Designing a nanobody against a Halanaerobium acetyltransferase

The surface that the binder comes to cover is built from two helices, a beta strand and neighbouring loops of a GNAT acetyltransferase domain-containing protein from Halanaerobium.

Target sequence: MKYQGKGLATEAVTAVLNYLFFDLNKHRVTASVDPDNLKSINLLERLGMRKEAHFKKSVFINGKWKDDIIYAVLKEEWI

Starting nanobody sequence: QVQLVQSGGGLVQAGGSLRLSCAASVRLSSLLLIGWYRQAPGKQRELVADILNYALILYADSGKGRFTISRDNAKNTVYLQMNRLKPEDTAVYYCHAVYDDPDLEGAWGQGTQVTVSS

Here is the predicted structure of the unmutated complex.
Amino acid sequence: MKYQGKGLATEAVTAVLNYLFFDLNKHRVTASVDPDNLKSINLLERLGMRKEAHFKKSVFINGKWKDDIIYAVLKEEWI
Amino acid sequence: QVQLVQSGGGLVQAGGSLRLSCAASVRLSSLLLIGWYRQAPGKQRELVADILNYALILYADSGKGRFTISRDNAKNTVYLQMNRLKPEDTAVYYCHAVYDDPDLEGAWGQGTQVTVSS
Repeated sequence: MKYQGKGLATEAVTAVLNYLFFDLNKHRVTASVDPDNLKSINLLERLGMRKEAHFKKSVFINGKWKDDIIYAVLKEEWI
Repeated sequence: QVQLVQSGGGLVQAGGSLRLSCAASVRLSSLLLIGWYRQAPGKQRELVADILNYALILYADSGKGRFTISRDNAKNTVYLQMNRLKPEDTAVYYCHAVYDDPDLEGAWGQGTQVTVSS
């Protein structure tokens, strides 16, 4: 269980994308991530997702306005 | 086993807003992911949004720009804020959590009906 933390998020995102693209036949998936979340950003880029936007102070979380970075991938890019 | 108790939902006119809540019996940080699915009559259950362990949020393309997932770690609660609701958003909404142990099945909330009238 503890050793599963290494790479587990990559496996989870991959499984969700496969489900959305191949079981649900979705065209496009987006990911929202905090700019300070470097681990998630690196994961998304390793999986081949594209940074499409950086929204300034667009999300209100725990009493604070925070930035939001949007990544996306198309089904045709995931194959 | 994590237990997921949902609240919120109901009947709302098109253009309105609702917030769904899902309270977990454990700390959210101990789950691999937690999020929301929906199932409309005659359709398969589909993902709306997930929050993963790294606070990475994934959205399906339905409801894009109108729905926001969030969490309150102190309350072990995940929210789905739904704005500018449309009749096609009518569905039973389910909270779903996945364990970090592959031998365990995920946990589902009891479901809550959202009905959007024109």

All structures and binding outcomes here come from computer prediction, not measurement. Residues are numbered sequentially along each chain, not by an antibody scheme, and every mutation is in the nanobody. The starting design, which the model cannot place confidently on the target, is the first running best.

Design 1. What do Y59I in CDR2 and D100G in CDR3 do together? Prediction: The modelled interface deteriorates. An aromatic ring and a negative charge are removed, but neither version has a reliable pose, so no contact accounts for the decline.

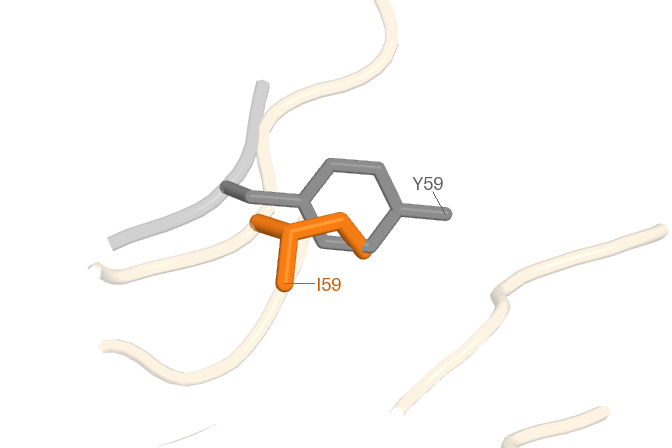
Y59I, with no target residue near enough to draw; throughout the close-ups, old side chains are gray, new ones orange and target residues blue. The close-ups each come from a single predicted structure, whose polar contacts are dashed; the discussion ignores those that don't recur across predictions.

Design 2. How does Y54F in CDR2 fare with P102A in CDR3? Prediction: The pair makes the modelled interface worse. Position 54 loses a hydroxyl and CDR3 a rigid proline, while the binder's placement stays uncertain.

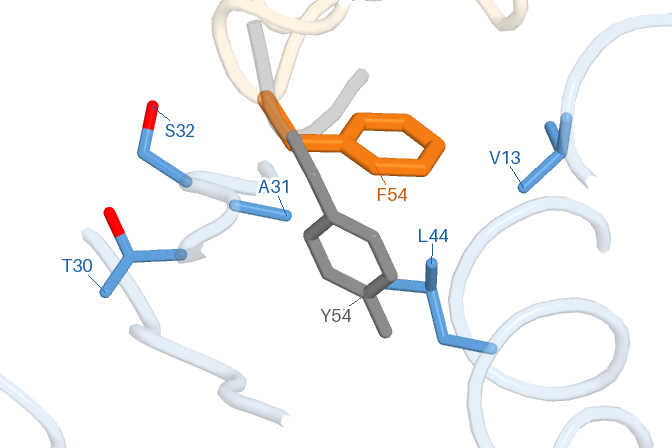
Y54F, with target V13, T30, A31, S32 and L44.

Design 3. What if Y54F is paired with D100I? Prediction: Again the modelled interface deteriorates. Both mutations make the loops more hydrophobic, yet no dependable pose emerges to show what either touches.

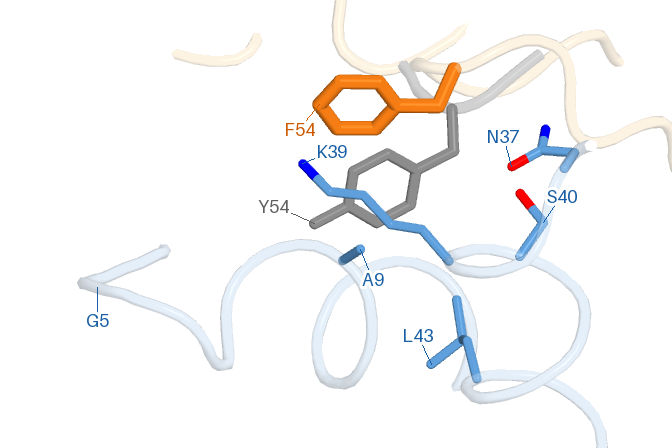
Y54F, with target G5, A9, N37, K39, S40 and L43.

Design 4. What comes of Y54D and L58F, both in CDR2? Prediction: The modelled interface is essentially unchanged, and the starting design remains the running best. One ring gives way to an acid and another appears nearby, without settling how the binder sits.

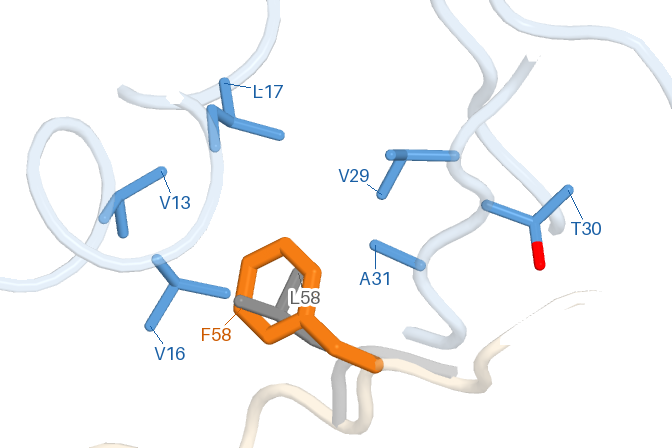
L58F, with target V13, V16, L17, V29, T30 and A31.

Design 5. How do Y54E and P102V compare? Prediction: They bring a poorer modelled interface. With an acid in CDR2 and a branched hydrophobic residue in CDR3, the pose is still too uncertain to explain why.

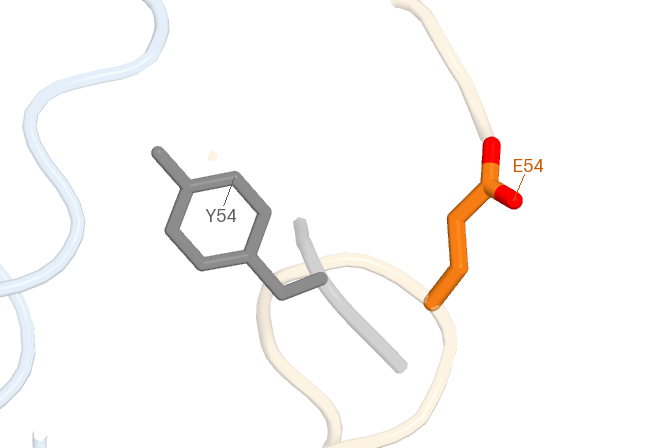
Y54E, with no target residue within drawing range.

Design 6. What does P102Y do alone? Prediction: The modelled interface deteriorates. Swapping the CDR3 proline for a large aromatic residue yields no trustworthy pose, so there are no contacts to interpret.

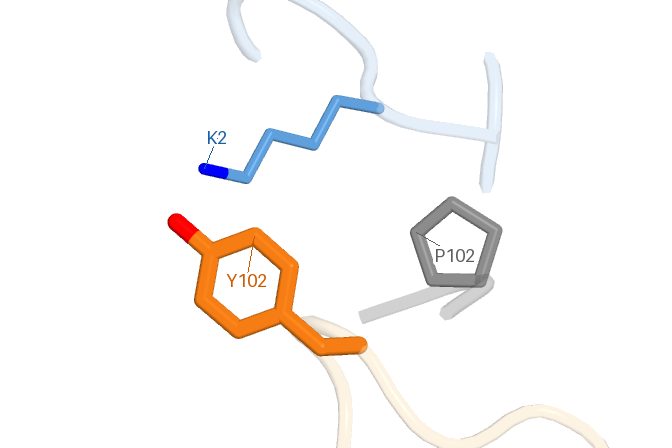
P102Y, with target K2.

Design 7. What follows from L33I in CDR1 and L52I in CDR2? Prediction: The modelled interface improves greatly, and this becomes the running best. A confident pose appears, with binder I52 packed against target A12 and V13, and binder I33 grazing A12 and V16. Isoleucine is as hydrophobic as leucine but branches nearer the backbone, which may suit this nonpolar helix face or steady the binder's own strands. Neither mutation can be credited separately.

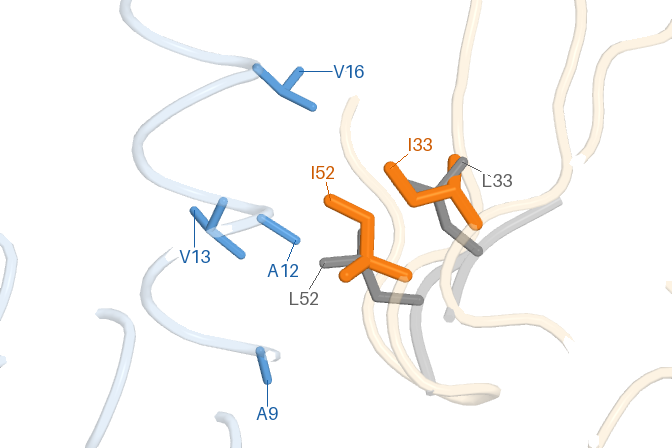
L52I and L33I, with target A9, A12, V13 and V16.

Design 8. What does the same swap do next door, as L32I in CDR1? Prediction: The modelled interface deteriorates sharply. Binder L32 rests on target L8 and A12, whereas I32 keeps only L8. Elsewhere, binder E46 stops packing on target L24, and binder I57 on target S32. Leucine's shape seems needed to span both helix residues and keep the binder seated.

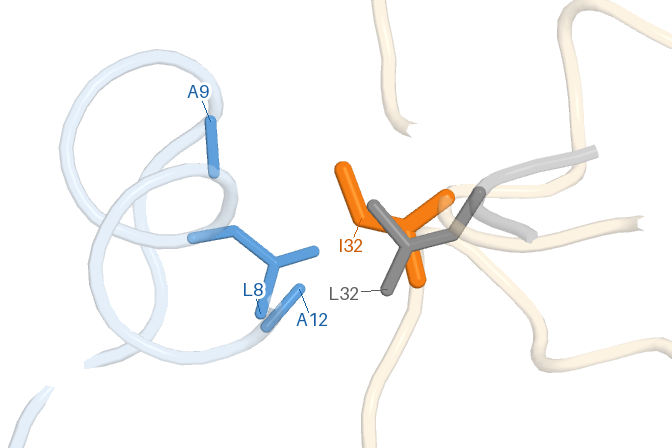
L32I, with target L8, A9 and A12.

Design 9. What happens with L56I and Y59G in CDR2? Prediction: The result is a worse modelled interface. The pose shifts: position 56 trades packing on target L44 for a backbone hydrogen bond with target S32, which binder I57 loses. The backbone bond to target T30 passes from position 59 to binder L58. Binder I52 and Y54 gain target A9 and N37 respectively, but binder E46 leaves target L24. The strand pairing appears to slip by one residue, perhaps because glycine is so flexible, though either mutation could contribute.

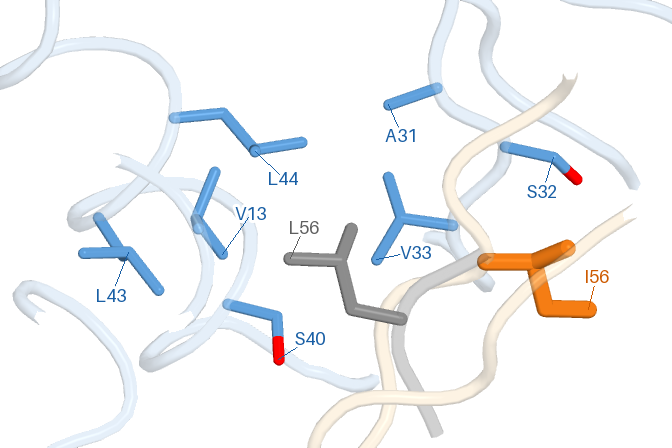
L56I, with target V13, A31, S32, V33, S40, L43 and L44.

Design 10. What is the effect of D101G in CDR3? Prediction: The modelled interface suffers badly. The pose becomes unreliable, although binder D101 has no persistent contact with the target to lose. Contacts do not explain this; glycine may simply loosen the loop.

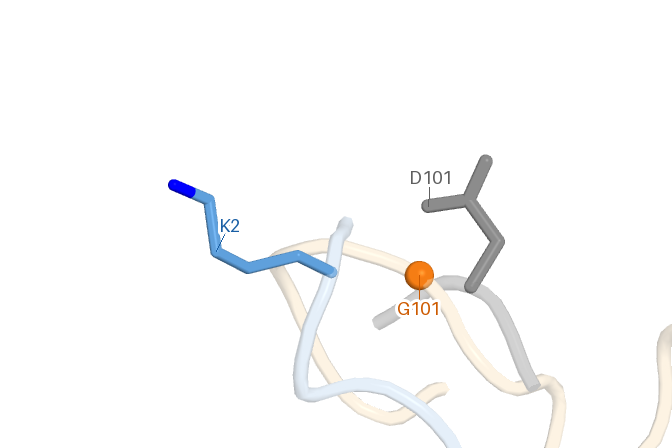
D101G, with target K2.

Design 11. How do A55S in CDR2 and D100R in CDR3 fare? Prediction: The modelled interface improves, and both mutations join the running best. Binder A55 only skims target S32 and N37, whereas serine's hydroxyl can make hydrogen bonds, and S55 forms them with target N37 and S40. Binder R100 brushes target Y3 as well as the L8 that D100 grazes. The new bonds are a plausible cause, but the charge reversal may also matter.

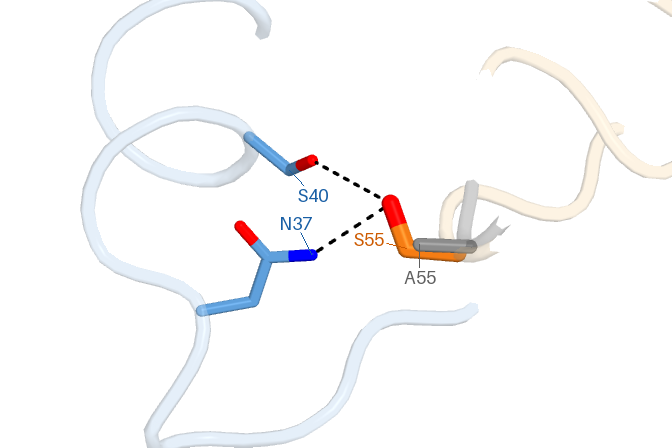
A55S, with target N37 and S40.

Design 12. What do I52F and L58F do in CDR2? Prediction: They cause a steep deterioration of the modelled interface. In the running best, binder I52 packs against target A12, V13 and V16, and binder L58 against V13, V16 and A31. With two phenylalanines, confidence in the pose disappears, suggesting that this snug patch lacks room for one or both rings.

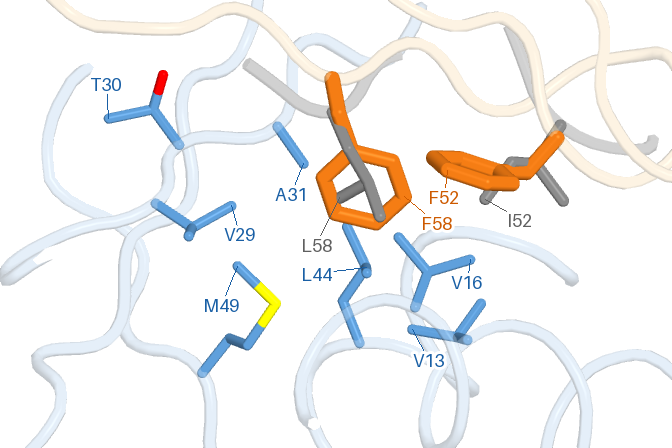
L58F and I52F, with target V13, V16, V29, T30, A31, L44 and M49.

Design 13. What about D50N with Y59D, also in CDR2? Prediction: The modelled interface is much worse. Binder D50 has only a glancing contact with target V16, and binder Y59 bonds through its backbone to target T30; the variant has no reliable pose. Aspartate favors strands less than tyrosine does and might disturb that pairing, but D50N could share the blame.

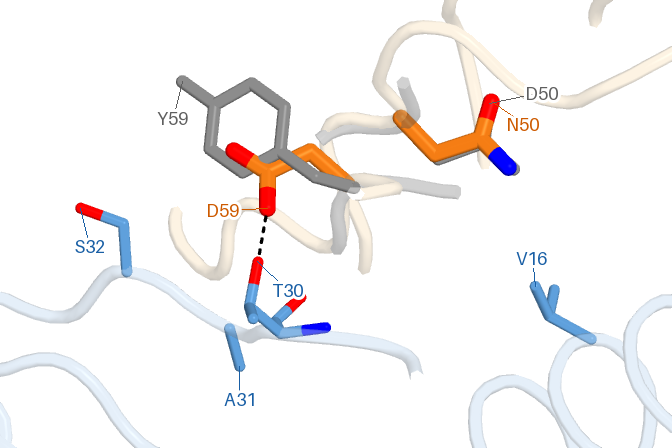
Y59D and D50N, with target V16, T30, A31 and S32.

Design 14. What does L58T alone do in CDR2? Prediction: The modelled interface deteriorates severely. Binder L58 lies against target V13, V16 and A31, between helix and strand, and with threonine the binder is no longer confidently placed. A shorter, partly polar side chain probably fills this hydrophobic site poorly.

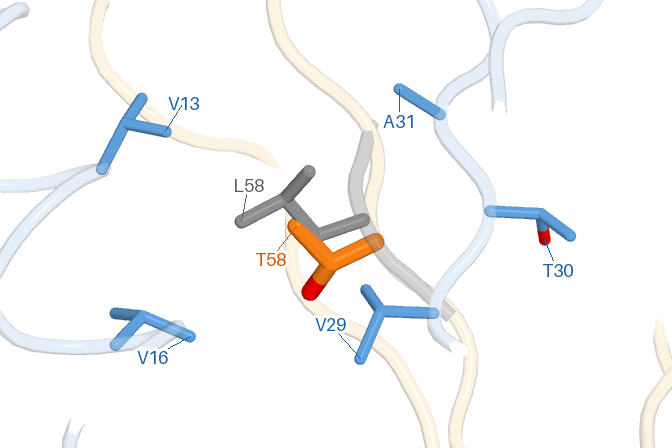
L58T, with target V13, V16, V29, T30 and A31.

Design 15. How does L32P in CDR1 combine with Y59A in CDR2? Prediction: A large deterioration of the modelled interface follows. The mutations alter the leucine covering target L8 and A12 and the residue paired with target T30, and no dependable pose remains. Proline restricts the backbone and lacks leucine's reach, while alanine is a weaker strand former than tyrosine, so either could be responsible.

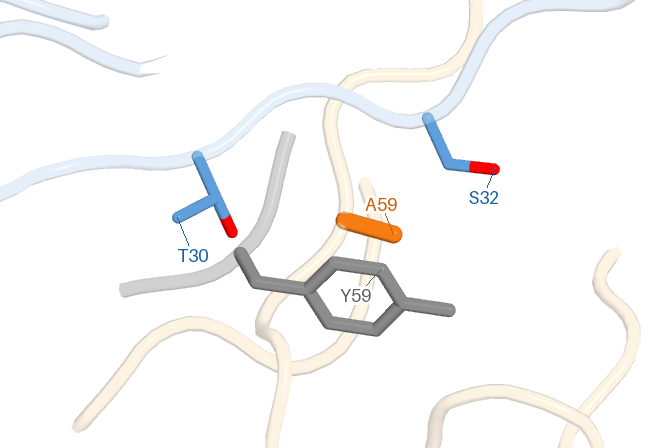
Y59A, with target T30 and S32.

Design 16. What does L56I do by itself in CDR2? Prediction: The modelled interface improves, making this the running best. Binder L56 packs against target S40 and L44, and I56 adds L43, although binder S55 gives up its hydrogen bond to target N37. The broader hydrophobic contact apparently outweighs that loss. This points to Y59G as the trouble in design 9, though that design also lacks A55S and D100R.

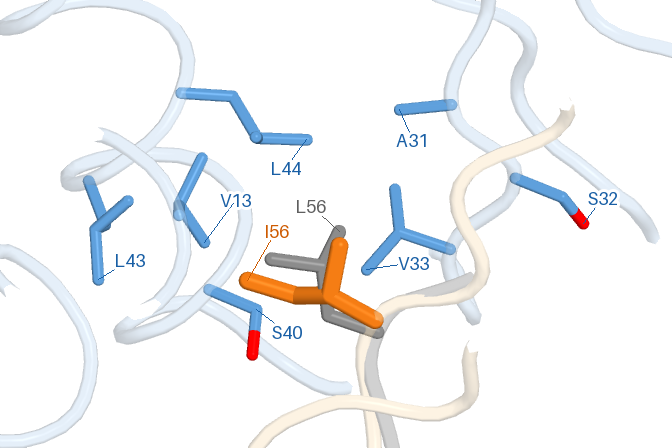
L56I, with target V13, A31, S32, V33, S40, L43 and L44.

Design 17. What results from I52R and I57V in CDR2? Prediction: The modelled interface deteriorates greatly. Binder I52 sits on target A12, V13 and V16, and binder I57 makes a backbone bond with target S32; the variant loses its confident placement. Valine should be able to keep a backbone bond, so a long, charged arginine on the nonpolar helix is the likelier cause, though it is not tested alone.

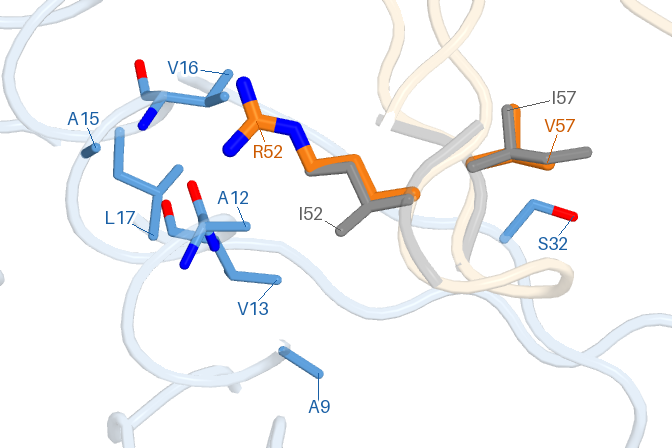
I52R and I57V, with target A9, A12, V13, A15, V16, L17 and S32.

The overall best is design 16, which carries L33I, L52I, A55S, L56I and D100R. Its modelled interface is confident and far better than that of the start.

Best sequence: QVQLVQSGGGLVQAGGSLRLSCAASVRLSSLLIIGWYRQAPGKQRELVADIINYSIILYADSGKGRFTISRDNAKNTVYLQMNRLKPEDTAVYYCHAVYRDPDLEGAWGQGTQVTVSS

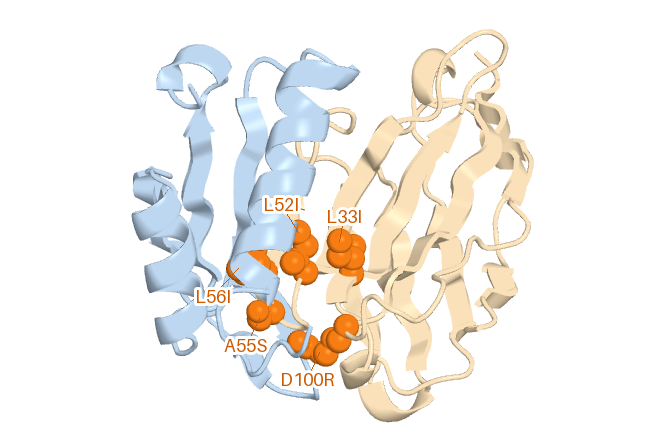
The whole final complex, with the target pale blue, the binder pale orange and side chains that differ from the start as orange spheres.

What does this target want from a binder? The predictions favor aliphatic side chains of the right shape on its helices: binder L32 on target L8 and A12, I33 on A12, I52 on A12, V13 and V16, and I56 on S40, L43 and L44. Binder L58 bridges target V16 and A31, and binder N53 rests on target A9.

They also favor strand-forming residues at binder positions 57 and 59, whose backbones pair with target S32 and T30, and a small hydrogen-bonding residue at 55 facing target S40. The framework completes the interface. Binder Y37 and L47 pack on target Y19, with L47 also on L20, and the backbones of binder R45 and L47 hydrogen-bond to Y19. Binder Q44 and E46 lie against target L24, and E46 forms a salt bridge with target K26.

The clearest mutations to avoid, each predicted to be very costly alone, are L32I, L58T and D101G. On weaker evidence from paired mutations, the predictions also disfavor bulk or charge at binder position 52, proline at 32 and replacing Y59.